# Substitutions at the interface between a nanobody and an acyl carrier protein

The target is an acyl carrier protein from Actinomycetes, a member of the family that shuttles growing acyl chains between biosynthetic enzymes. The site combines helical surface with neighbouring loop residues, and the binder is a 119-residue nanobody.

Target sequence: MTDATTGTDTVTQTITDFIRQRCLDGDPKGELKPDTPLLAWGVLNSLNTVLLLNHIHDELGVTVPPSRINARDLKNVRAIASAVRAVAAETGS

Starting nanobody: EVQLVESGGGVVQPGGSLRLSCAASGSISNIFLMAWYRQAPGKQRELVALIFDDGVTLSADSVKGRFTISRVNAKDTVYLQMNSLRPEDTALYYCYMDEVSPDTDDDYWGQGTLVTVSS

Predicted structure:
């Protein structure tokens, strides 16, 4: 109960951690936010996108279909988290 | 307003080949990817292949080894080379391009070009 004040939603946290470490070298300037424009900054590319989706599968058990690989769904952490939640809802729970 | 114009569809016998082309009528400033989708009668639209701005491609398993997506970097143009066509490839094929900009994240769809594979 008391840890609820530190609770960031697990989906968002998983995505944020991957991008911070693998795409931004730890984000030493603290610039990564949920609405940071990942595509406009060039943070996500073909390789990082595939690696991100594999990371989501490994950590959250969610398999994001290739049809979600588009600018709208990948533009920032908030959009990616929304897409992952939508896919998770389709797989039941 | 930018419009995508497909061409190259038609009627072809099983085992035949077609090459689809798609060009934007205007300038799209920052494309993340281009793709081809298809929709057969009574089925949902499905991804056929996509190509990233760096040239990396992904294809659906159903067309792997038979269809090749490509693009011309100097133009907003994408192609789909379809070889060894089968009756189940019959569908309306749609071109897709998306745009990344600070203000908007627009996507663009063509009107579709019909491919019919029949003997």
């Amino acid at each position: 109960m008391t840890d609820a004040t530190t609770g960031t939603d697990t989906v968002t946290q998983t995505i944020t951690d991957f991008i911070r470490q693998r795409c931004l070298d730890g984000d030493p300037k603290g610039e990564l936010k949920p609405d940071t424009p990942l595509l406009a900054w060039g943070v996500l590319n073909s390789l990082n996108t595939v690696l991100l989706l594999n990371h989501i599968h490994d950590e959250l058990g969610v398999t994001v279909p290739p049809s979600r690989i588009n600018a709208r769904d990948l533009k920032n952490v908030r959009a990616i988290a929304s897409a992952v939640r939508a896919v998770a809802a389709e797989t039941g729970s | 307003e930018v419009q995508l114009v497909e061409s190259g569809g038609g009627v072809v016998q099983p085992g035949g080949s077609l090459r689809l082309s798609c060009a934007a009528s205007g300038s799209i400033s920052n494309i993340f990817l281009m793709a081809w989708y298809r929709q057969a009668p009574g089925k949902q639209r499905e991804l056929v292949a996509l190509i990233f701005d760096d040239g990396v491609t992904l294809s659906a398993d159903s067309v792997k080894g038979r269809f090749t997506i490509s693009r011309v970097n100097a133009k907003d143009t994408v192609y789909l080379q379809m070889n060894s066509l089968r009756p189940e490839d019959t569908a309306l094929y749609y071109c897709y391009m998306d745009e990344v900009s600070p203000d908007t994240d627009d996507d663009y769809w063509g009107q579709g070009t019909l491919v019919t594979v029949s003997s």

Numbering is sequential along each chain and follows no antibody scheme. The target offers nonpolar side chains (Leu39, Ala40, Pro66, Ile69, Ala71, Leu74), polar groups (Ser46, Asn70) and positive charges (Arg72, Lys75). The nanobody meets them with its three binding loops, CDR1 to CDR3, and its framework residue Leu47.

All structures and outcomes here are computed predictions, untested by experiment. Each round alters the current lead, the best design up to that point.

## Round 1: V56L/T104D

Relative to the starting design, V56L/T104D is predicted to make the nanobody a better binder. In CDR2, Leu56 rests against target Ser46 as valine does, and its longer side chain may fit more snugly. Position 104 in CDR3 has no stable contact before or after. Both substitutions are carried forward, with their separate contributions unresolved.

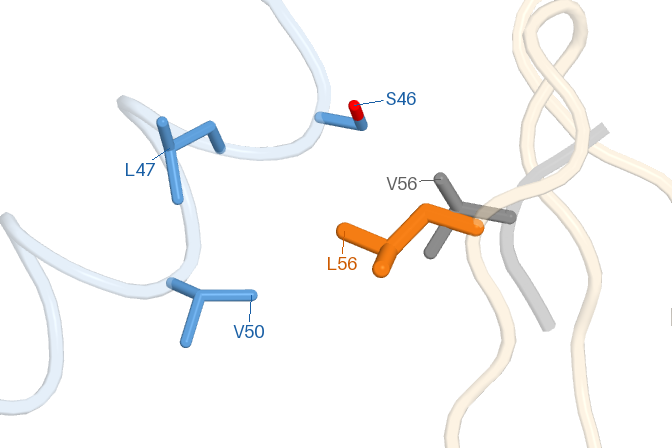
V56L near target Ser46, Leu47 and Val50, with the old side chain gray, the new one orange and target residues blue. Dashes in these pictures mark polar contacts in a single prediction; the text counts only contacts that most of the models share.

## Round 2: F32L/L58A

What is modelled here is F32L/L58A, and it appears to impair binding severely. In the current lead, Phe32 of CDR1 lies against target Leu39, Asn70, Ala71 and Leu74, while Leu58 of CDR2 meets target Val50. The variant cannot be placed reliably, perhaps because both substitutions remove nonpolar surface. It is discarded.

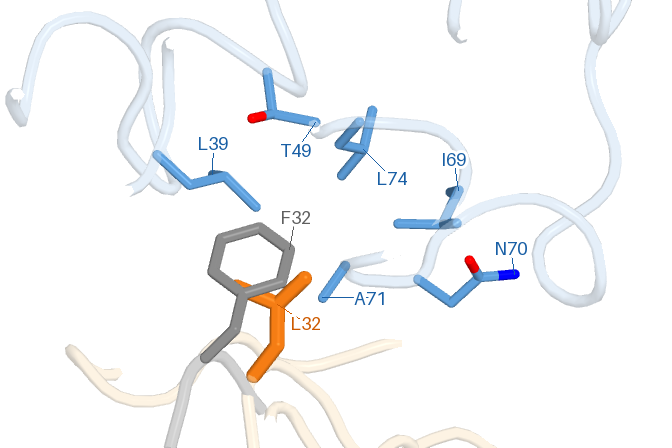
F32L among target Leu39, Asn70, Ala71 and Leu74.

## Round 3: L58I/D107E

With L58I/D107E in place, the target is predicted to be engaged better than by the current lead. The branched Ile58 contacts target Pro66 instead of Val50. In CDR3, Glu107 preserves the salt bridge to target Arg72, and its extra methylene may ease the reach. Either could account for the gain, and both are retained.

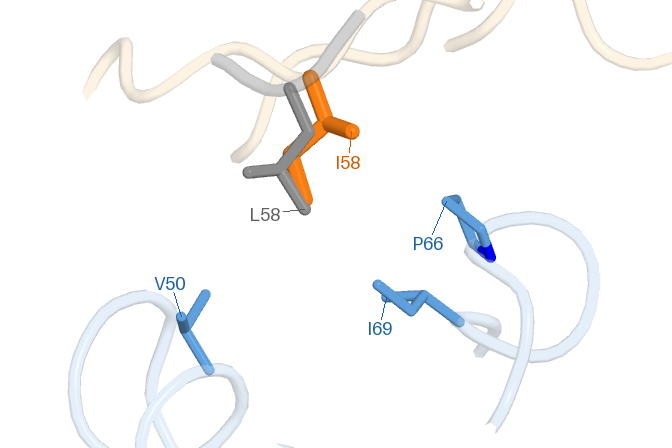
L58I beside target Val50, Pro66 and Ile69.

## Round 4: P102T/E107W

When P102T/E107W is tried, modelled binding holds roughly steady. Thr102 in CDR3 gives up proline's contact with target Ala40, and Trp107 lies against target Arg72 in place of the salt bridge. Aromatic rings can pair favourably with arginine, which may offset these losses. The current lead is unchanged.

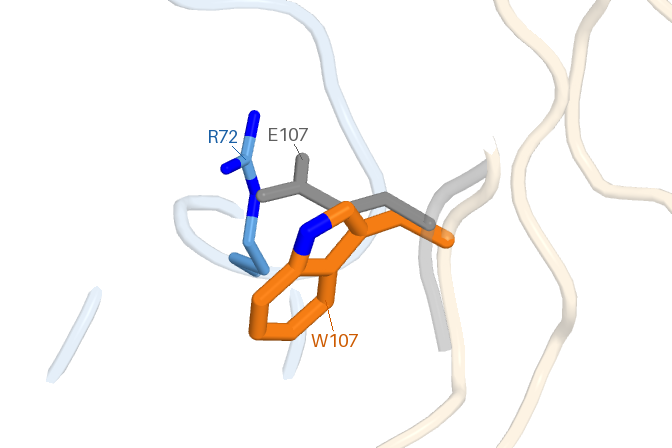
E107W beside target Arg72.

## Round 5: L50Y/Y96P

Predicted affinity for L50Y/Y96P is heavily compromised. Position 50 in CDR2 moves from target Ile69 to Pro66, and position 96 in CDR3 loses its faint contact with target Asn70. The nanobody settles differently: its Phe32 leaves target Asn70 and Ala71 for Asn45, its Asp98 now bonds to target Ala71 backbone to backbone, and its Asp104 pairs with target Arg72. Tyrosine's bulk or proline's backbone constraint could drive this rearrangement. Neither is kept.

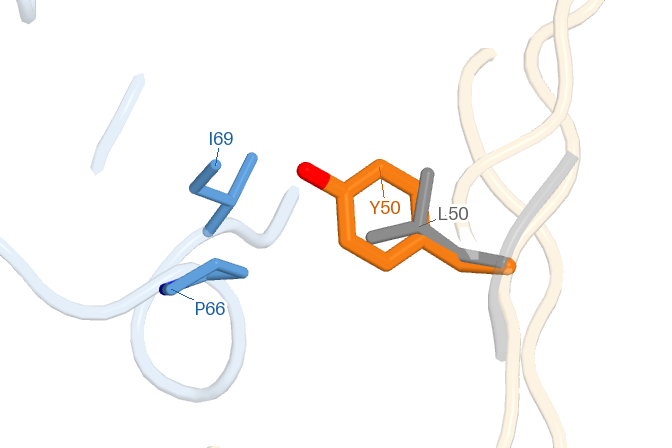
L50Y near target Pro66 and Ile69.

## Round 6: F52Y/L56F

The F52Y/L56F substitutions sharply reduce predicted affinity. In the current lead, both CDR2 residues lean on target Ser46, and Phe52 also reaches target Ile69. An added hydroxyl and a second ring may crowd this patch, although no dependable bound structure emerges to show it. The pair is dropped.

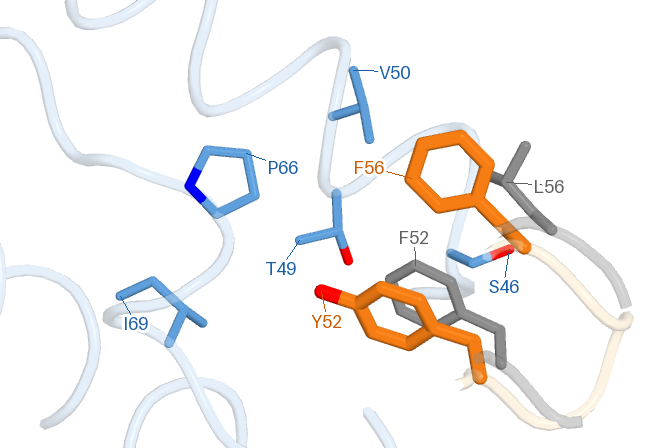
F52Y/L56F around target Ser46, Val50 and Ile69.

## Round 7: F52L/D98E

Relative to the current lead, F52L/D98E is predicted to make a far poorer binder and is rejected. The nanobody's Asp98 normally sits against target Ala71 and hydrogen-bonds to its backbone. A longer acid might miss that geometry, while Leu52 lacks the ring that covers target Ser46 and Ile69. The variant's placement is too uncertain to check either explanation.

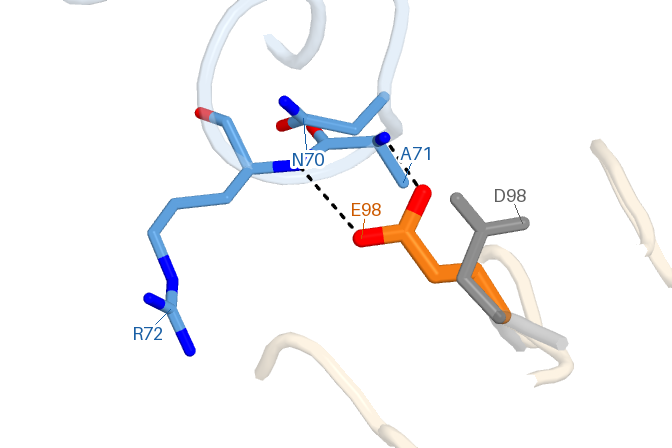
D98E near target Asn70, Ala71 and Arg72.

## Round 8: D54F/D105E

Modelling D54F/D105E suggests that it impairs binding, so the current lead stands. In CDR2, Phe54 trades a hydrogen bond to target Ser46 for packing against target Ser46 and Leu47. In CDR3, Glu105 firms up marginal contacts with target Ala71 and Lys75. Elsewhere, binder Phe32 and Leu50 gain contacts while Leu56 and Pro102 lose theirs. The new packing apparently fails to repay the losses.

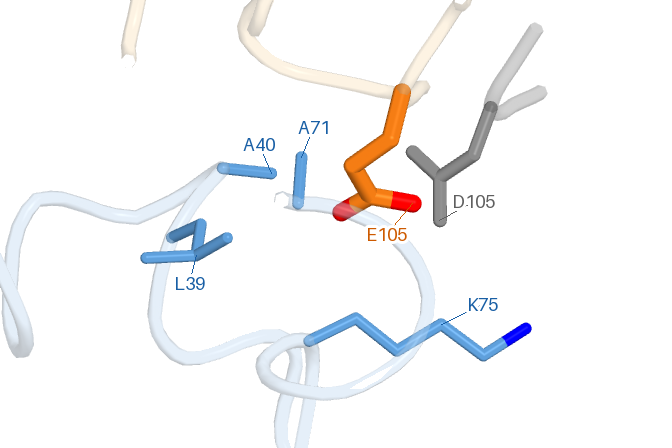
D105E near target Ala71 and Lys75.

## Round 9: F32M/E107Q

With F32M/E107Q in place, predicted engagement is worse than the current lead's. Met32 keeps only target Leu39 from the ring's broad footprint. Gln107 touches and hydrogen-bonds to target Arg72 but offers no opposing charge. Both losses plausibly matter, despite a new contact between binder Asp98 and target Asn70. The variant is set aside.

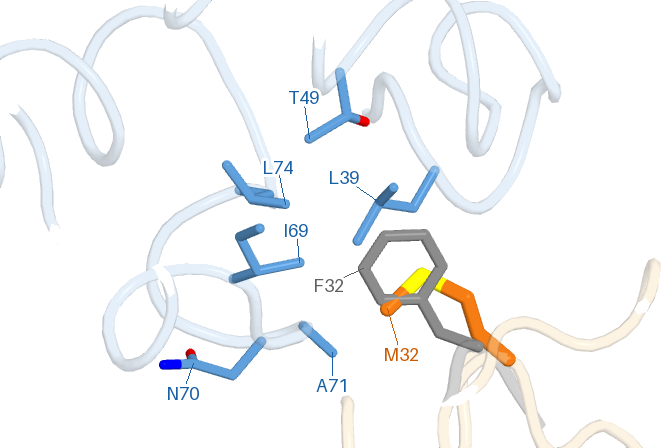
F32M among target Leu39, Asn70, Ala71 and Leu74.

## Round 10: F52L/I58V

When F52L/I58V is tried, computed binding drops steeply, and neither substitution is kept. Leu52 still meets target Ser46 but no longer reaches Ile69. Val58 stays on target Pro66, and binder Leu33 gains target Asn70. The lost span at position 52 is a plausible cause, though the smaller Val58 may also contribute.

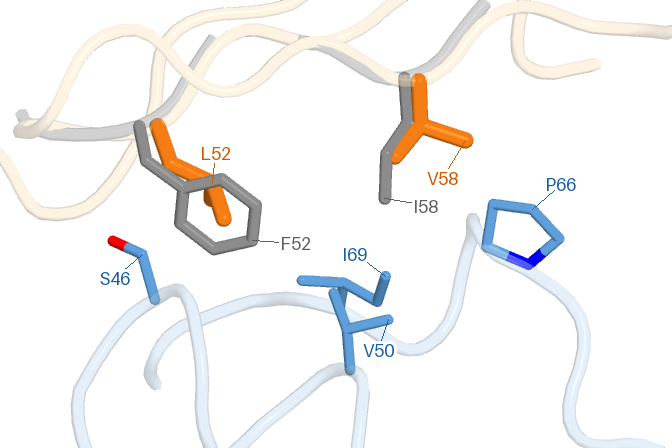
F52L/I58V near target Ser46, Pro66 and Ile69.

## Round 11: L50F/D98F

For L50F/D98F, expected affinity is badly compromised, and the current lead remains. No credible bound arrangement is found. Phe98 cannot supply aspartate's side-chain hydrogen bond to target Ala71, and Phe50 may be too large for leucine's place against target Ile69.

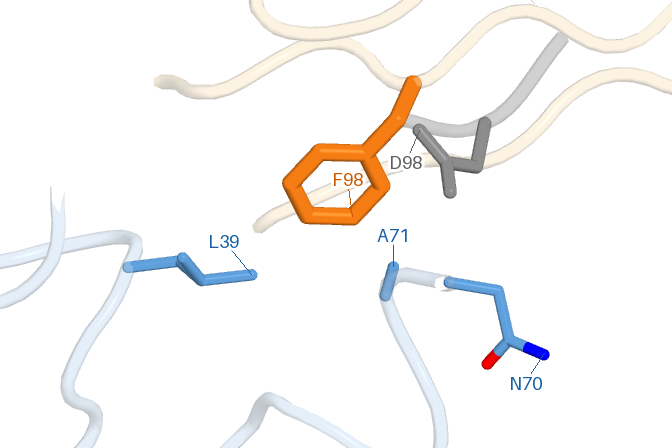
D98F near target Leu39, Asn70 and Ala71.

## Round 12: F52M/D54E

The F52M/D54E substitutions reduce predicted affinity and are not adopted. Met52 retains target Ser46 and Ile69, and Glu54 still hydrogen-bonds to that serine. Binder Leu50 gains target Pro66, while binder Pro102 loses target Ala40. These contacts do not readily explain the decline, though more flexible side chains may cost more to immobilise.

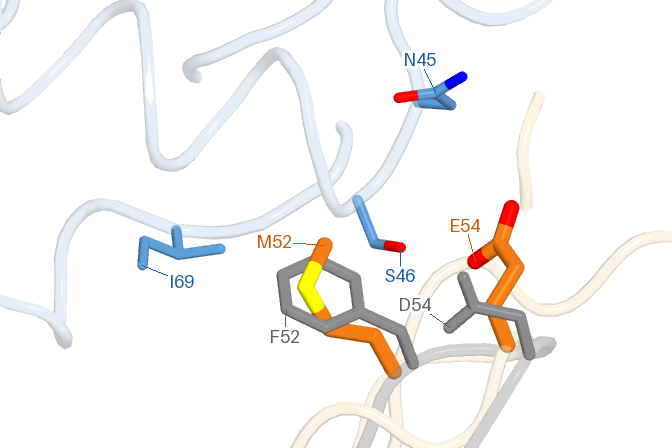
F52M/D54E beside target Asn45, Ser46 and Ile69.

## Round 13: D98Y/V100Y

Compared with the current lead, D98Y/V100Y gives a much poorer predicted binder and is discarded. Two large rings replace compact CDR3 residues: Asp98, which bonds to target Ala71, and Val100, which rests on target Leu39 and Ala40. Crowding and a lost hydrogen bond are reasonable suspects, but the complex cannot be modelled with confidence.

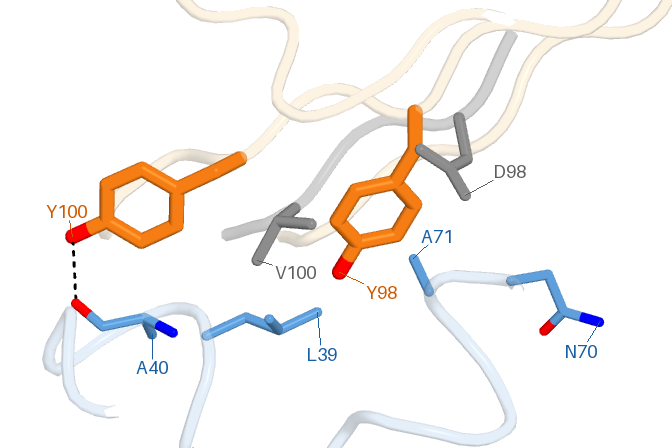
D98Y/V100Y near target Leu39, Ala40, Asn70 and Ala71.

## Round 14: L33V/P102Y

The pair modelled here is L33V/P102Y, and it appears to enhance binding. Where proline meets only target Ala40, Tyr102 also covers target Pro37 and Trp41, surfaces well suited to an aromatic ring. In CDR1, Val33 merely grazes target Ile69 and Asn70, giving up leucine's firmer hold on Ile69. Meanwhile, binder Phe32 gains target Ile69 and binder Leu50 gains target Pro66. The wider CDR3 footprint and this repacking may both help, and both substitutions enter the current lead.

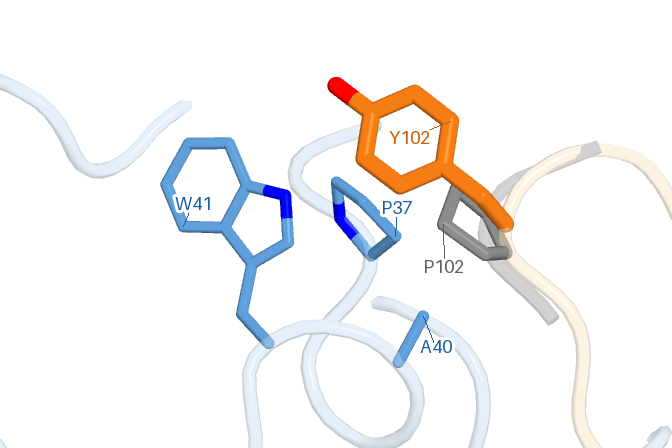
P102Y beside target Pro37, Ala40 and Trp41.

## Round 15: D54G/E107R

With D54G/E107R, the target is predicted to be engaged less well than by the current lead. Gly54 forfeits the hydrogen bond to target Ser46, and Arg107 brings a probably repulsive positive charge against target Arg72. Binder Tyr102 and Asp105 also lose target Trp41 and Ala71, respectively. The pair is rejected.

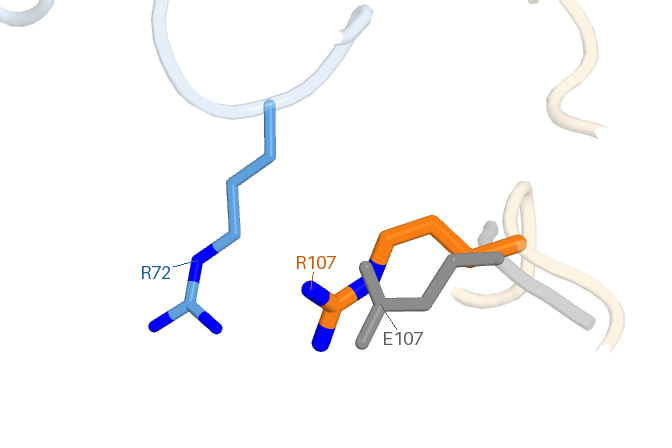
E107R beside target Arg72.

## Round 16: F32Q/Y96E

When F32Q/Y96E is tried, modelled binding falls far below that of the current lead, which stays. The variant has no well-defined position on the target. Glutamine puts a polar amide where phenylalanine meets target Leu39, Ile69 and Leu74, and Glu96 removes a ring that now rests on target Asn70. Lost aromatic packing is a likely explanation.

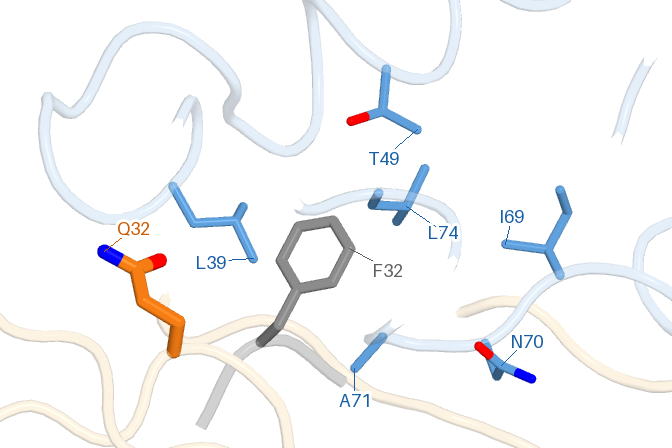
F32Q among target Leu39, Ile69, Asn70 and Leu74.

## Round 17: F32V/L50I

Computed affinity for F32V/L50I is severely compromised, and the pair is dropped. Both side chains remain nonpolar, yet no reliable complex results. Val32 is probably too short to span target Leu39 to Ile69, and the branching of Ile50 may fit poorly against target Pro66 and Ile69.

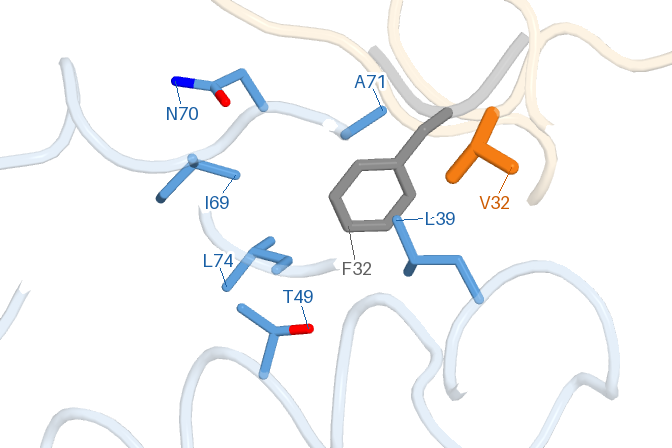
F32V among target Leu39, Ile69, Ala71 and Leu74.

## Round 18: L56Y/D105E

The L56Y/D105E substitutions are about neutral for predicted affinity and are not carried forward. Tyr56 keeps the contact with target Ser46. Glu105 retains target Ala71, reaches target Arg72 and forms a salt bridge with target Lys75. The added contacts bring no evident net benefit, possibly because water competes for the charges or Tyr56 offsets a gain.

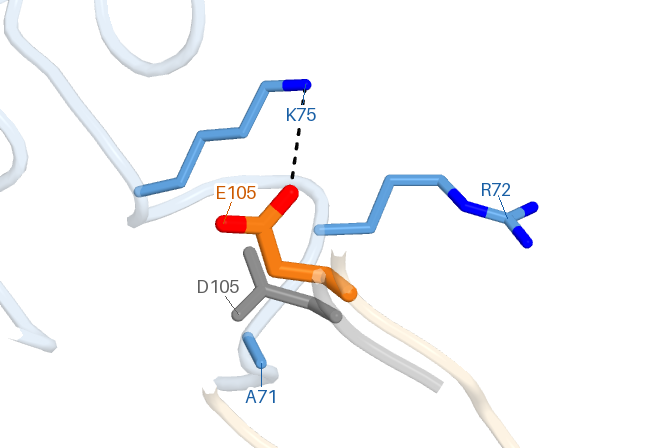
D105E near target Ala71, Arg72 and Lys75.

## The final design

The best design comes from round 14 and carries L33V/V56L/L58I/P102Y/T104D/D107E. It is predicted to bind far better than the starting nanobody, and its interface is modelled with confidence.

Final sequence: EVQLVESGGGVVQPGGSLRLSCAASGSISNIFVMAWYRQAPGKQRELVALIFDDGLTISADSVKGRFTISRVNAKDTVYLQMNSLRPEDTALYYCYMDEVSYDDDDEYWGQGTLVTVSS

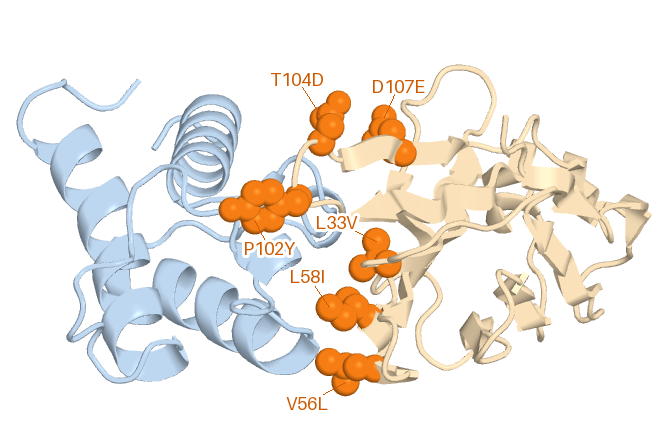
The final complex, with the target pale blue, the binder pale orange and side chains that differ from the start as orange spheres.

## What this target wants from a binder

Because all substitutions come in pairs, preferences at single positions are inferences. The predictions favour phenylalanine at binder positions 32 and 52, the first spanning target Leu39, Ile69, Asn70, Ala71 and Leu74, the second bridging target Ser46 and Ile69. Around these rings they favour medium aliphatic residues: Leu50 and Ile58 against target Pro66, Leu56 against target Ser46, and Val100 against target Leu39 and Ala40. Binder Tyr96 covers target Asn70, and Tyr102, introduced together with Val33, extends the interface to target Pro37 and Trp41.

The preferred polar anchors are short acids, with binder Asp54 bonding to target Ser46 and Asp98 to the backbone of target Ala71. Binder Glu107 complements target Arg72, although tryptophan appears tolerable there.

The predictions argue against replacing either phenylalanine, even with another nonpolar residue, and against exchanging binder Leu50 or Tyr96, altering Asp54, enlarging Asp98 or setting a positive charge opposite target Arg72. They favour keeping this closely fitted centre intact while adding packing at its edge.